A binder for this site on a bacterial universal stress protein has to solve two chemical problems at once. The surface is mostly helical, with leucine, methionine, valine and aromatic side chains lying close to acidic and basic ones. Covering the oily parts displaces water, which is useful, but covering a charged or polar group without giving it a partner is costly.

The target sequence: MKILFCTGGSEKSENAIRAGTSLATKLGAEATVLSVGPPHDMINKLLGAEFRMSEVTIDTDRAVIKNTSKYAESGAKILKKAGINVIAKTARGEIADEILREAESGNYDFIVVSAKGKPGDRRLLGSNTRKVLAKAKIPVYVV

The starting binder, a nanobody: QVQLQESGGGLVQPGGSLRLSCAASGTIVSFISMGWYRQAPGKERELVASIFVFDYTDYAESVEGRFTISRDNVKNTLYLQMNSLKPEDTAMYYCRDRLTGSWGQGTQVTVSS

Nothing here rests on a binding measurement, and every structure and effect is a prediction. Numbering runs sequentially along each chain and follows no antibody scheme.

In the starting model, the binder's CDR2 loop lays Phe52, Phe54 and Tyr56 against the target, while Ile32 in CDR1 and Leu99 in CDR3 add nonpolar contact. Binder residues Asp58, Glu64 and Arg98 form salt bridges, and Thr57 makes a backbone hydrogen bond. Each mutant is built on and compared with the working design, meaning the best one so far. Substitutions are always in the binder.

The first mutant takes Tyr56 to Arg, and predicted binding is much weaker. The tyrosine in CDR2 rests against the target's Pro38, Val64, Asn67 and Tyr71, whereas with arginine the model finds no reliable way to dock the binder. A flexible, charged side chain is probably a poor replacement for a flat ring on this uncharged patch. The starting sequence stays as the working design.

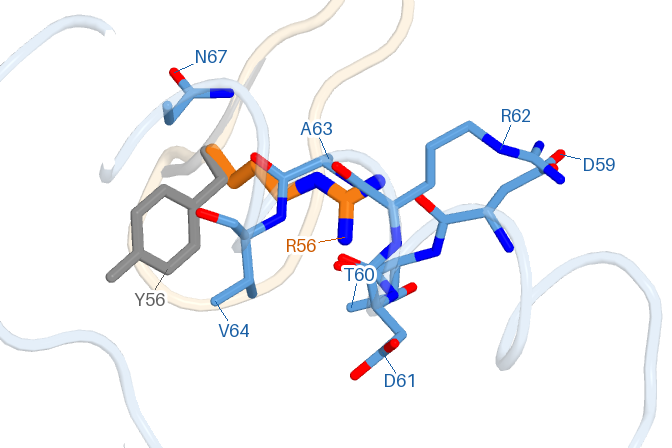
Tyr56 to Arg, overlaid on the earlier design's pose near target Thr60, Ala63, Val64 and Asn67, with the old side chain gray, the new one orange and the target's residues blue. Here and below, any dashes link polar atoms that lie close in one sampled model; the text counts only contacts that most of the models share.

Changing Phe52 to Gly, Phe54 to Ile and Tyr56 to Trp together is strongly disfavored by the calculation. In the working design, Phe52 covers the target's Asp59, Thr60 and Ala63, and Phe54 covers its Pro38, Met42 and Leu46. The mutant has no dependable pose. Removing two rings and enlarging the third plausibly spoils the shape of CDR2, though the blame cannot be divided among them, and none is kept.

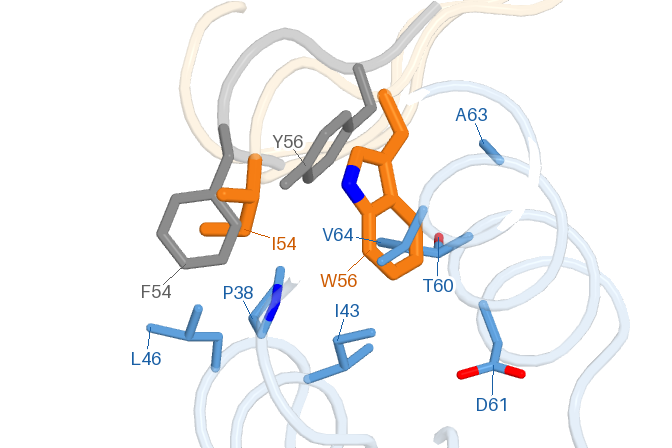
Tyr56 to Trp and Phe54 to Ile, placed on the earlier design's pose beside target Pro38, Ile43, Leu46 and Val64.

With Val53 to Pro, predicted binding is essentially unchanged. This CDR2 valine only grazes the target's Leu47 and Thr60, while proline sits against Leu46 and Thr60. The loop appears to accept proline's restricted backbone, but the closer contact brings no evident gain, so valine stays for now.

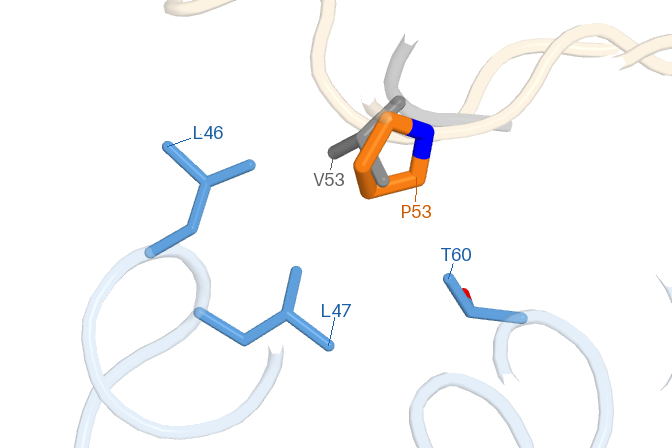
Val53 to Pro, with target Leu46, Leu47 and Thr60.

The next mutant combines Ile32 to Leu, Val53 to Pro and Tyr56 to Phe, and comes out ahead in the prediction. In CDR1, isoleucine touches the target's Leu47, and leucine reaches Leu46 as well. Pro53 lies against both of those leucines and Thr60, and the binder's Leu99 also picks up Leu47. Phe56 keeps the tyrosine's partners, so the hydroxyl seems dispensable.

Fuller coverage of the target's leucine pair is a reasonable explanation. Since proline alone made no difference, the gain presumably needs one or both of the other substitutions, but neither is isolated. All three enter the working design.

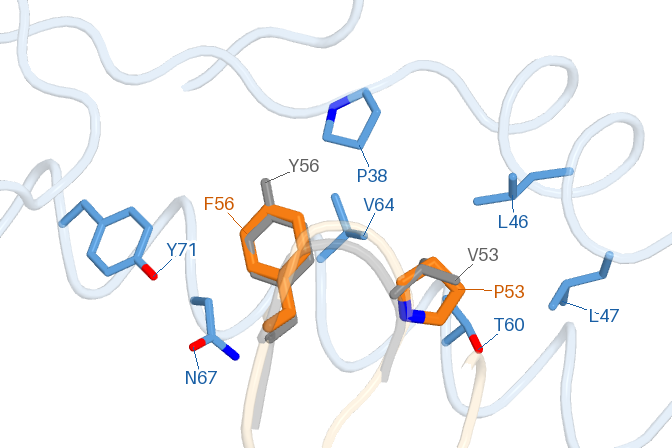
Tyr56 to Phe and Val53 to Pro, among target Pro38, Leu46, Leu47, Thr60, Val64, Asn67 and Tyr71.

Making Leu32 to Ile, Ser33 to Arg and Pro53 to Thr is predicted to impair binding severely. Leu32 and Pro53 cover the target's Leu46 and Leu47, and Ser33 in CDR1 just brushes its Val56. After the changes, the binder cannot be placed with confidence. A bulky charge and a hydroxyl may both be unwelcome on this greasy surface, although their separate effects are unknown. The working design is unchanged.

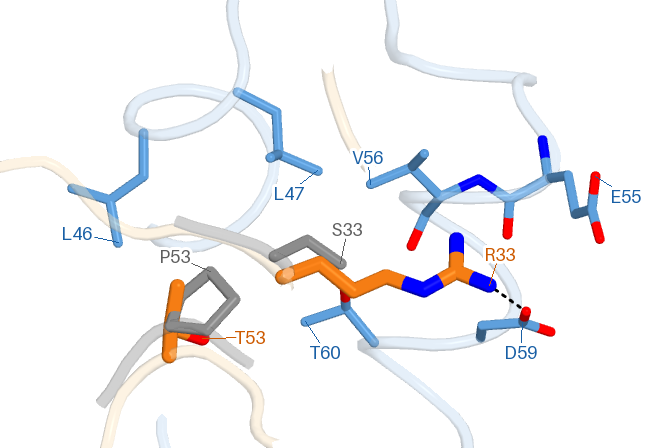
Pro53 to Thr and Ser33 to Arg, near target Leu46, Leu47, Glu55, Val56, Asp59 and Thr60.

Phe54 to Trp is predicted to strengthen binding. The indole keeps phenylalanine's contacts with the target's Pro38, Met42 and Leu46 and extends to Ile43, which suggests that this hydrophobic patch has room for a broader ring. The salt bridge from the binder's framework Glu64 to target Lys70 disappears, yet the mutant still gains overall. Trp54 is carried forward.

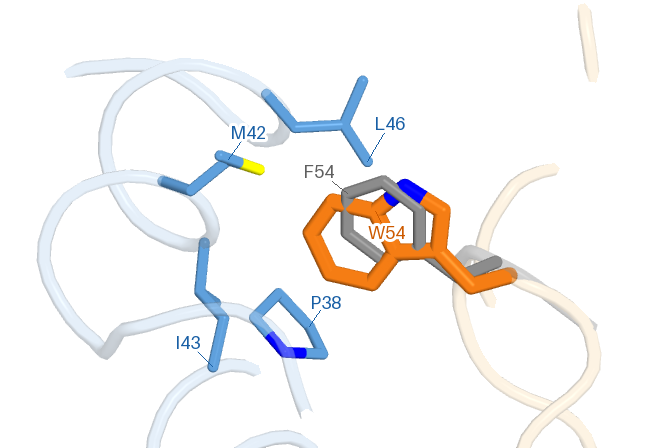
Phe54 to Trp, against target Pro38, Met42, Ile43 and Leu46.

A mutant with Pro53 to Ile, Asp58 to Gln and Leu99 to Tyr comes out far behind in the prediction. Beforehand, Pro53 touches the target's Leu46 and Thr60, Asp58 in CDR2 pairs with its Lys66, and Leu99 nestles against its Leu47, Phe51 and Val56. No trustworthy complex emerges afterward. Glutamine cannot make the salt bridge, and the two larger side chains might crowd their neighbors, so any of the three could be responsible. All are dropped.

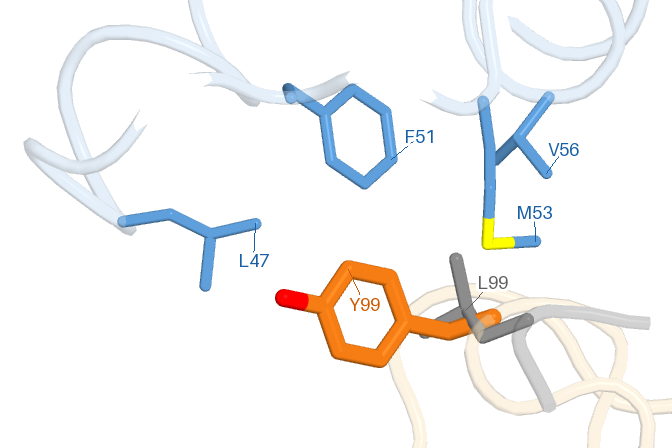
Leu99 to Tyr, with target Leu47, Phe51, Met53 and Val56.

For Phe31 to Leu, the calculation shows no real preference. Neither side chain makes a lasting contact with the target from this CDR1 position, which probably explains the tolerance. The bridge from binder Glu64 to target Lys70 returns without a noticeable benefit, hinting that it counts for little. The working design keeps Phe31.

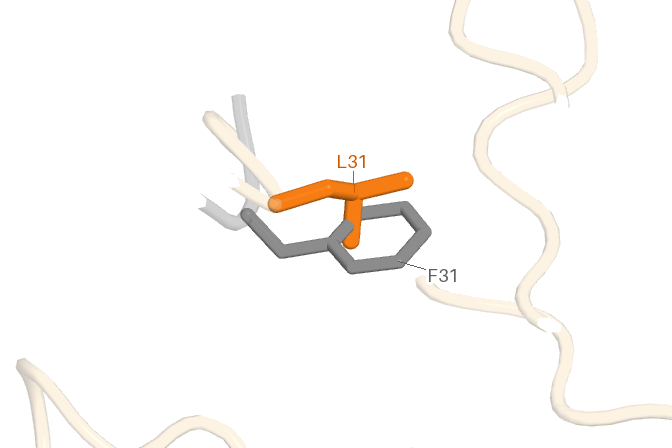
Phe31 to Leu, with no target residue close enough to be drawn.

When Thr57 to Ile, Asp58 to Asn and Arg98 to Thr are made together, predicted binding is far weaker. The original residues provide a backbone hydrogen bond to the target's Asn67 and salt bridges to its Lys66 and Asp59, respectively, and the mutant yields no credible pose. Isoleucine could in principle keep a backbone bond, but asparagine and threonine cannot replace the charges. Lost charge pairing is therefore a plausible cause, without being separated from the change at 57. These substitutions are discarded.

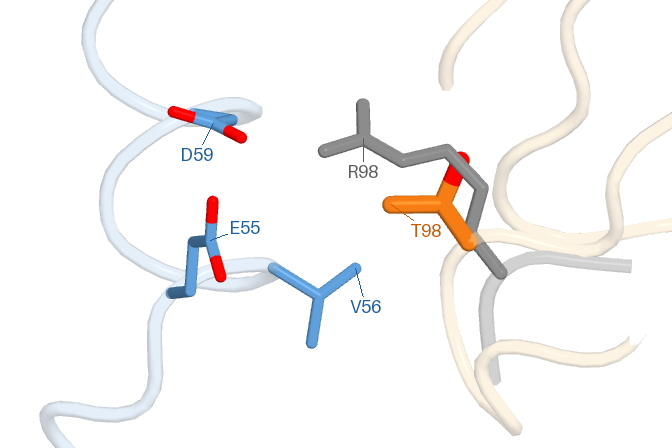
Arg98 to Thr, beside target Glu55, Val56 and Asp59.

Phe52 to Lys is predicted to weaken binding sharply. The ring lies across the target's Asp59, Thr60 and Ala63, and with lysine the docking becomes uncertain. Although the nearby aspartate might look like a partner for lysine, it is already paired with the binder's Arg98. The position seems to need a broad nonpolar face against the helix, and phenylalanine stays.

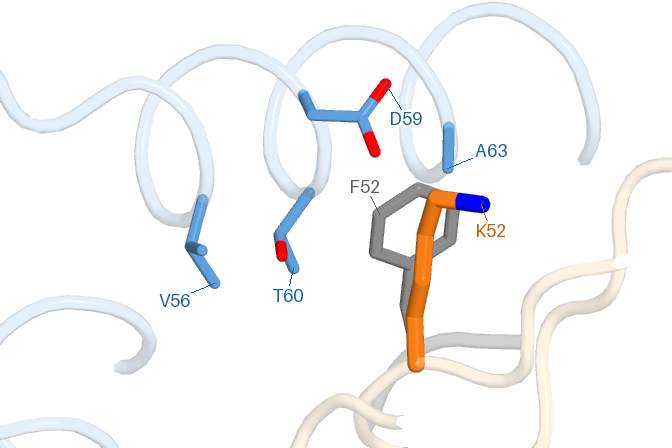
Phe52 to Lys, near target Val56, Asp59, Thr60 and Ala63.

The calculation strongly disfavors Pro53 to Ser. Proline contacts the target's Leu46 and Thr60, while the serine mutant has no convincing pose. Serine is both more flexible and more polar. Because valine did about as well as proline in the starting design, the loss of nonpolar bulk may matter more than the loss of the ring itself. Pro53 is retained.

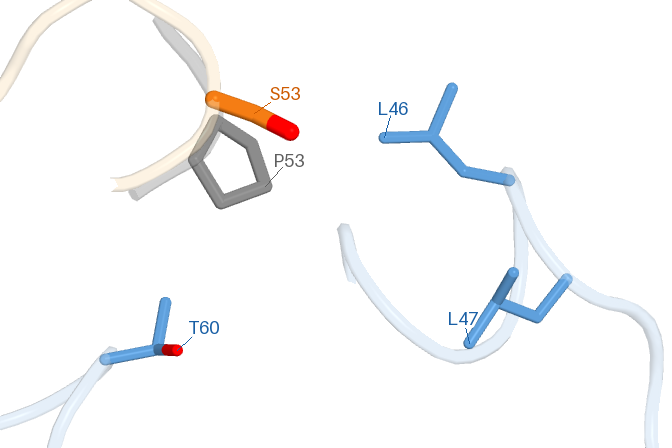
Pro53 to Ser, with target Leu46, Leu47 and Thr60.

Ser33 to Val is predicted to improve binding. Where serine hardly reaches the target's Val56, valine packs against both Val56 and Leu47. The binder's Leu99 gives up its own contact with that target valine, so part of the change is a handover between loops. Replacing a hydroxyl with a small branched hydrocarbon likely suits these nonpolar neighbors, and Val33 joins the working design.

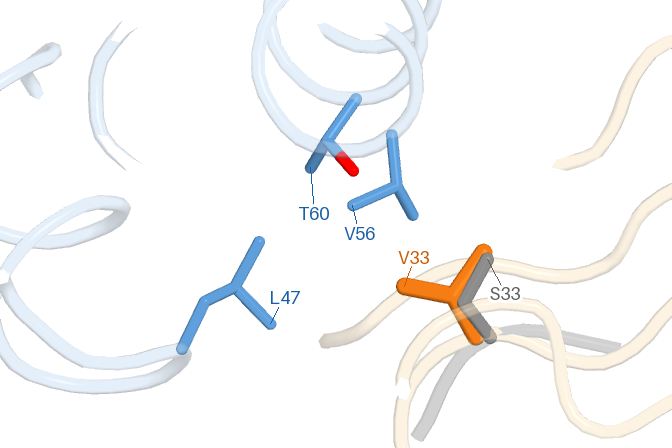
Ser33 to Val, next to target Leu47, Val56 and Thr60.

With Trp54 to Leu, predicted binding is weaker. Leucine still touches the target's Pro38 and Leu46 but leaves Met42 and Ile43, and the binder's Phe56 loses target Tyr71. Renewed contacts from binder Pro53 to target Leu47 and from binder Leu99 to target Val56 do not make up the difference. Hydrophobicity alone seems insufficient here without the reach of a large ring, so tryptophan stays.

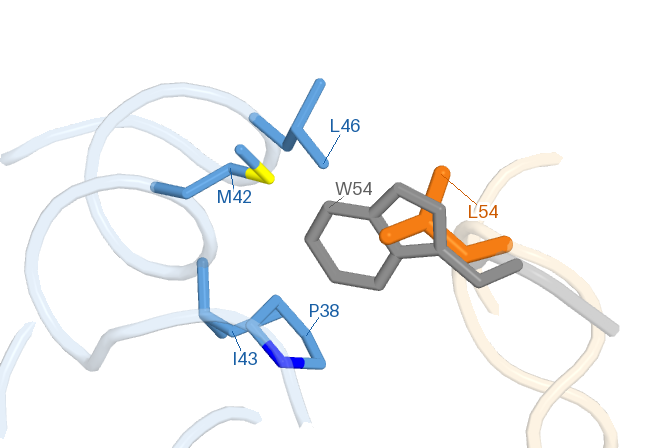
Trp54 to Leu, with target Pro38, Met42, Ile43 and Leu46.

Pro53 to Tyr comes out a long way behind in the prediction. Tyrosine touches the target's Leu46 just as proline does, but the binder's Leu32 loses target Leu47, and its Asp58 gains a salt bridge to target Arg62. The contacts alone hardly account for so large a drop. The bigger side chain may shift the binder or reshape the loop, and the working design keeps proline.

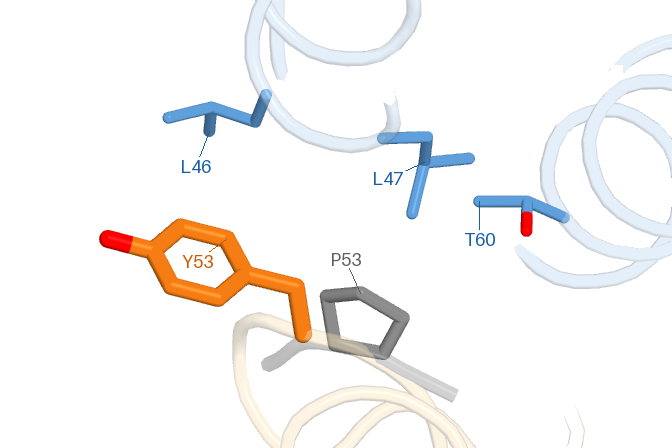
Pro53 to Tyr, near target Leu46, Leu47 and Thr60.

Phe52 to Asn is heavily disfavored by the calculation. The ring's packing on the target's Asp59, Thr60 and Ala63 gives way to a complex that cannot be modelled with confidence. Asparagine is neutral, so taken with the lysine result, this points to the missing ring more than to an unwanted charge. It is not adopted.

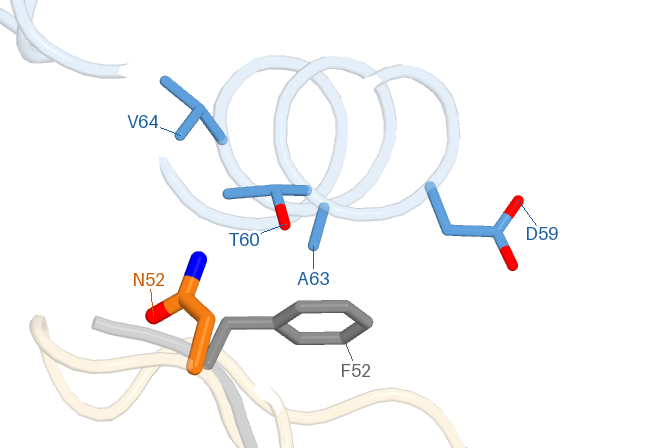
Phe52 to Asn, superimposed on the earlier design's pose near target Asp59, Thr60, Ala63 and Val64.

The best design overall is the working design that gained Val33. It differs from the start by Ile32 to Leu, Ser33 to Val, Val53 to Pro, Phe54 to Trp and Tyr56 to Phe. Its predicted binding is much stronger than the start's, though the modelled interface is only moderately certain.

Its sequence: QVQLQESGGGLVQPGGSLRLSCAASGTIVSFLVMGWYRQAPGKERELVASIFPWDFTDYAESVEGRFTISRDNVKNTLYLQMNSLKPEDTAMYYCRDRLTGSWGQGTQVTVSS

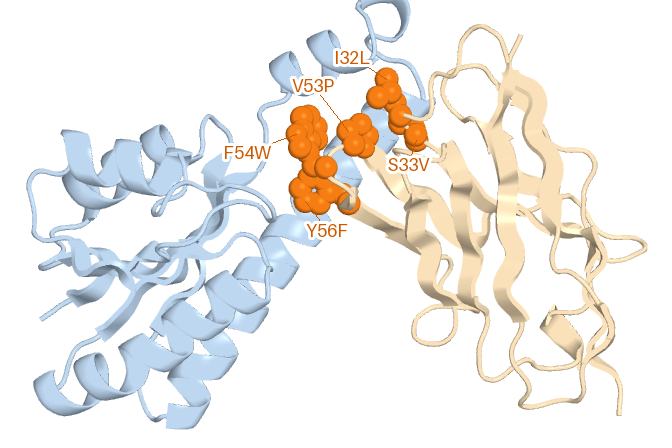
The whole final complex, with the target pale blue, the binder pale orange and the side chains that differ from the start as orange spheres.

For this target, the predictions favor an aromatic CDR2. That means Phe52 across the target's Asp59, Thr60 and Ala63, Trp54 over its Pro38, Met42, Ile43 and Leu46, and Phe56 against its Pro38, Ala63, Val64, Asn67 and Tyr71. Around the target's Leu46, Leu47 and Val56, they favor modest nonpolar side chains: binder Leu32, Val33 and a compact residue such as proline at 53. The best design also keeps Leu99 on target Phe51, the Thr57 backbone bond to target Asn67, and salt bridges from Asp58 to target Lys66 and from Arg98 to target Asp59. These seem worth preserving, although they were only altered in combinations.

On the binder, the predictions argue against polar or charged replacements at 52, arginine at 56, serine or a bulky tyrosine at 53, and shrinking 54 to leucine.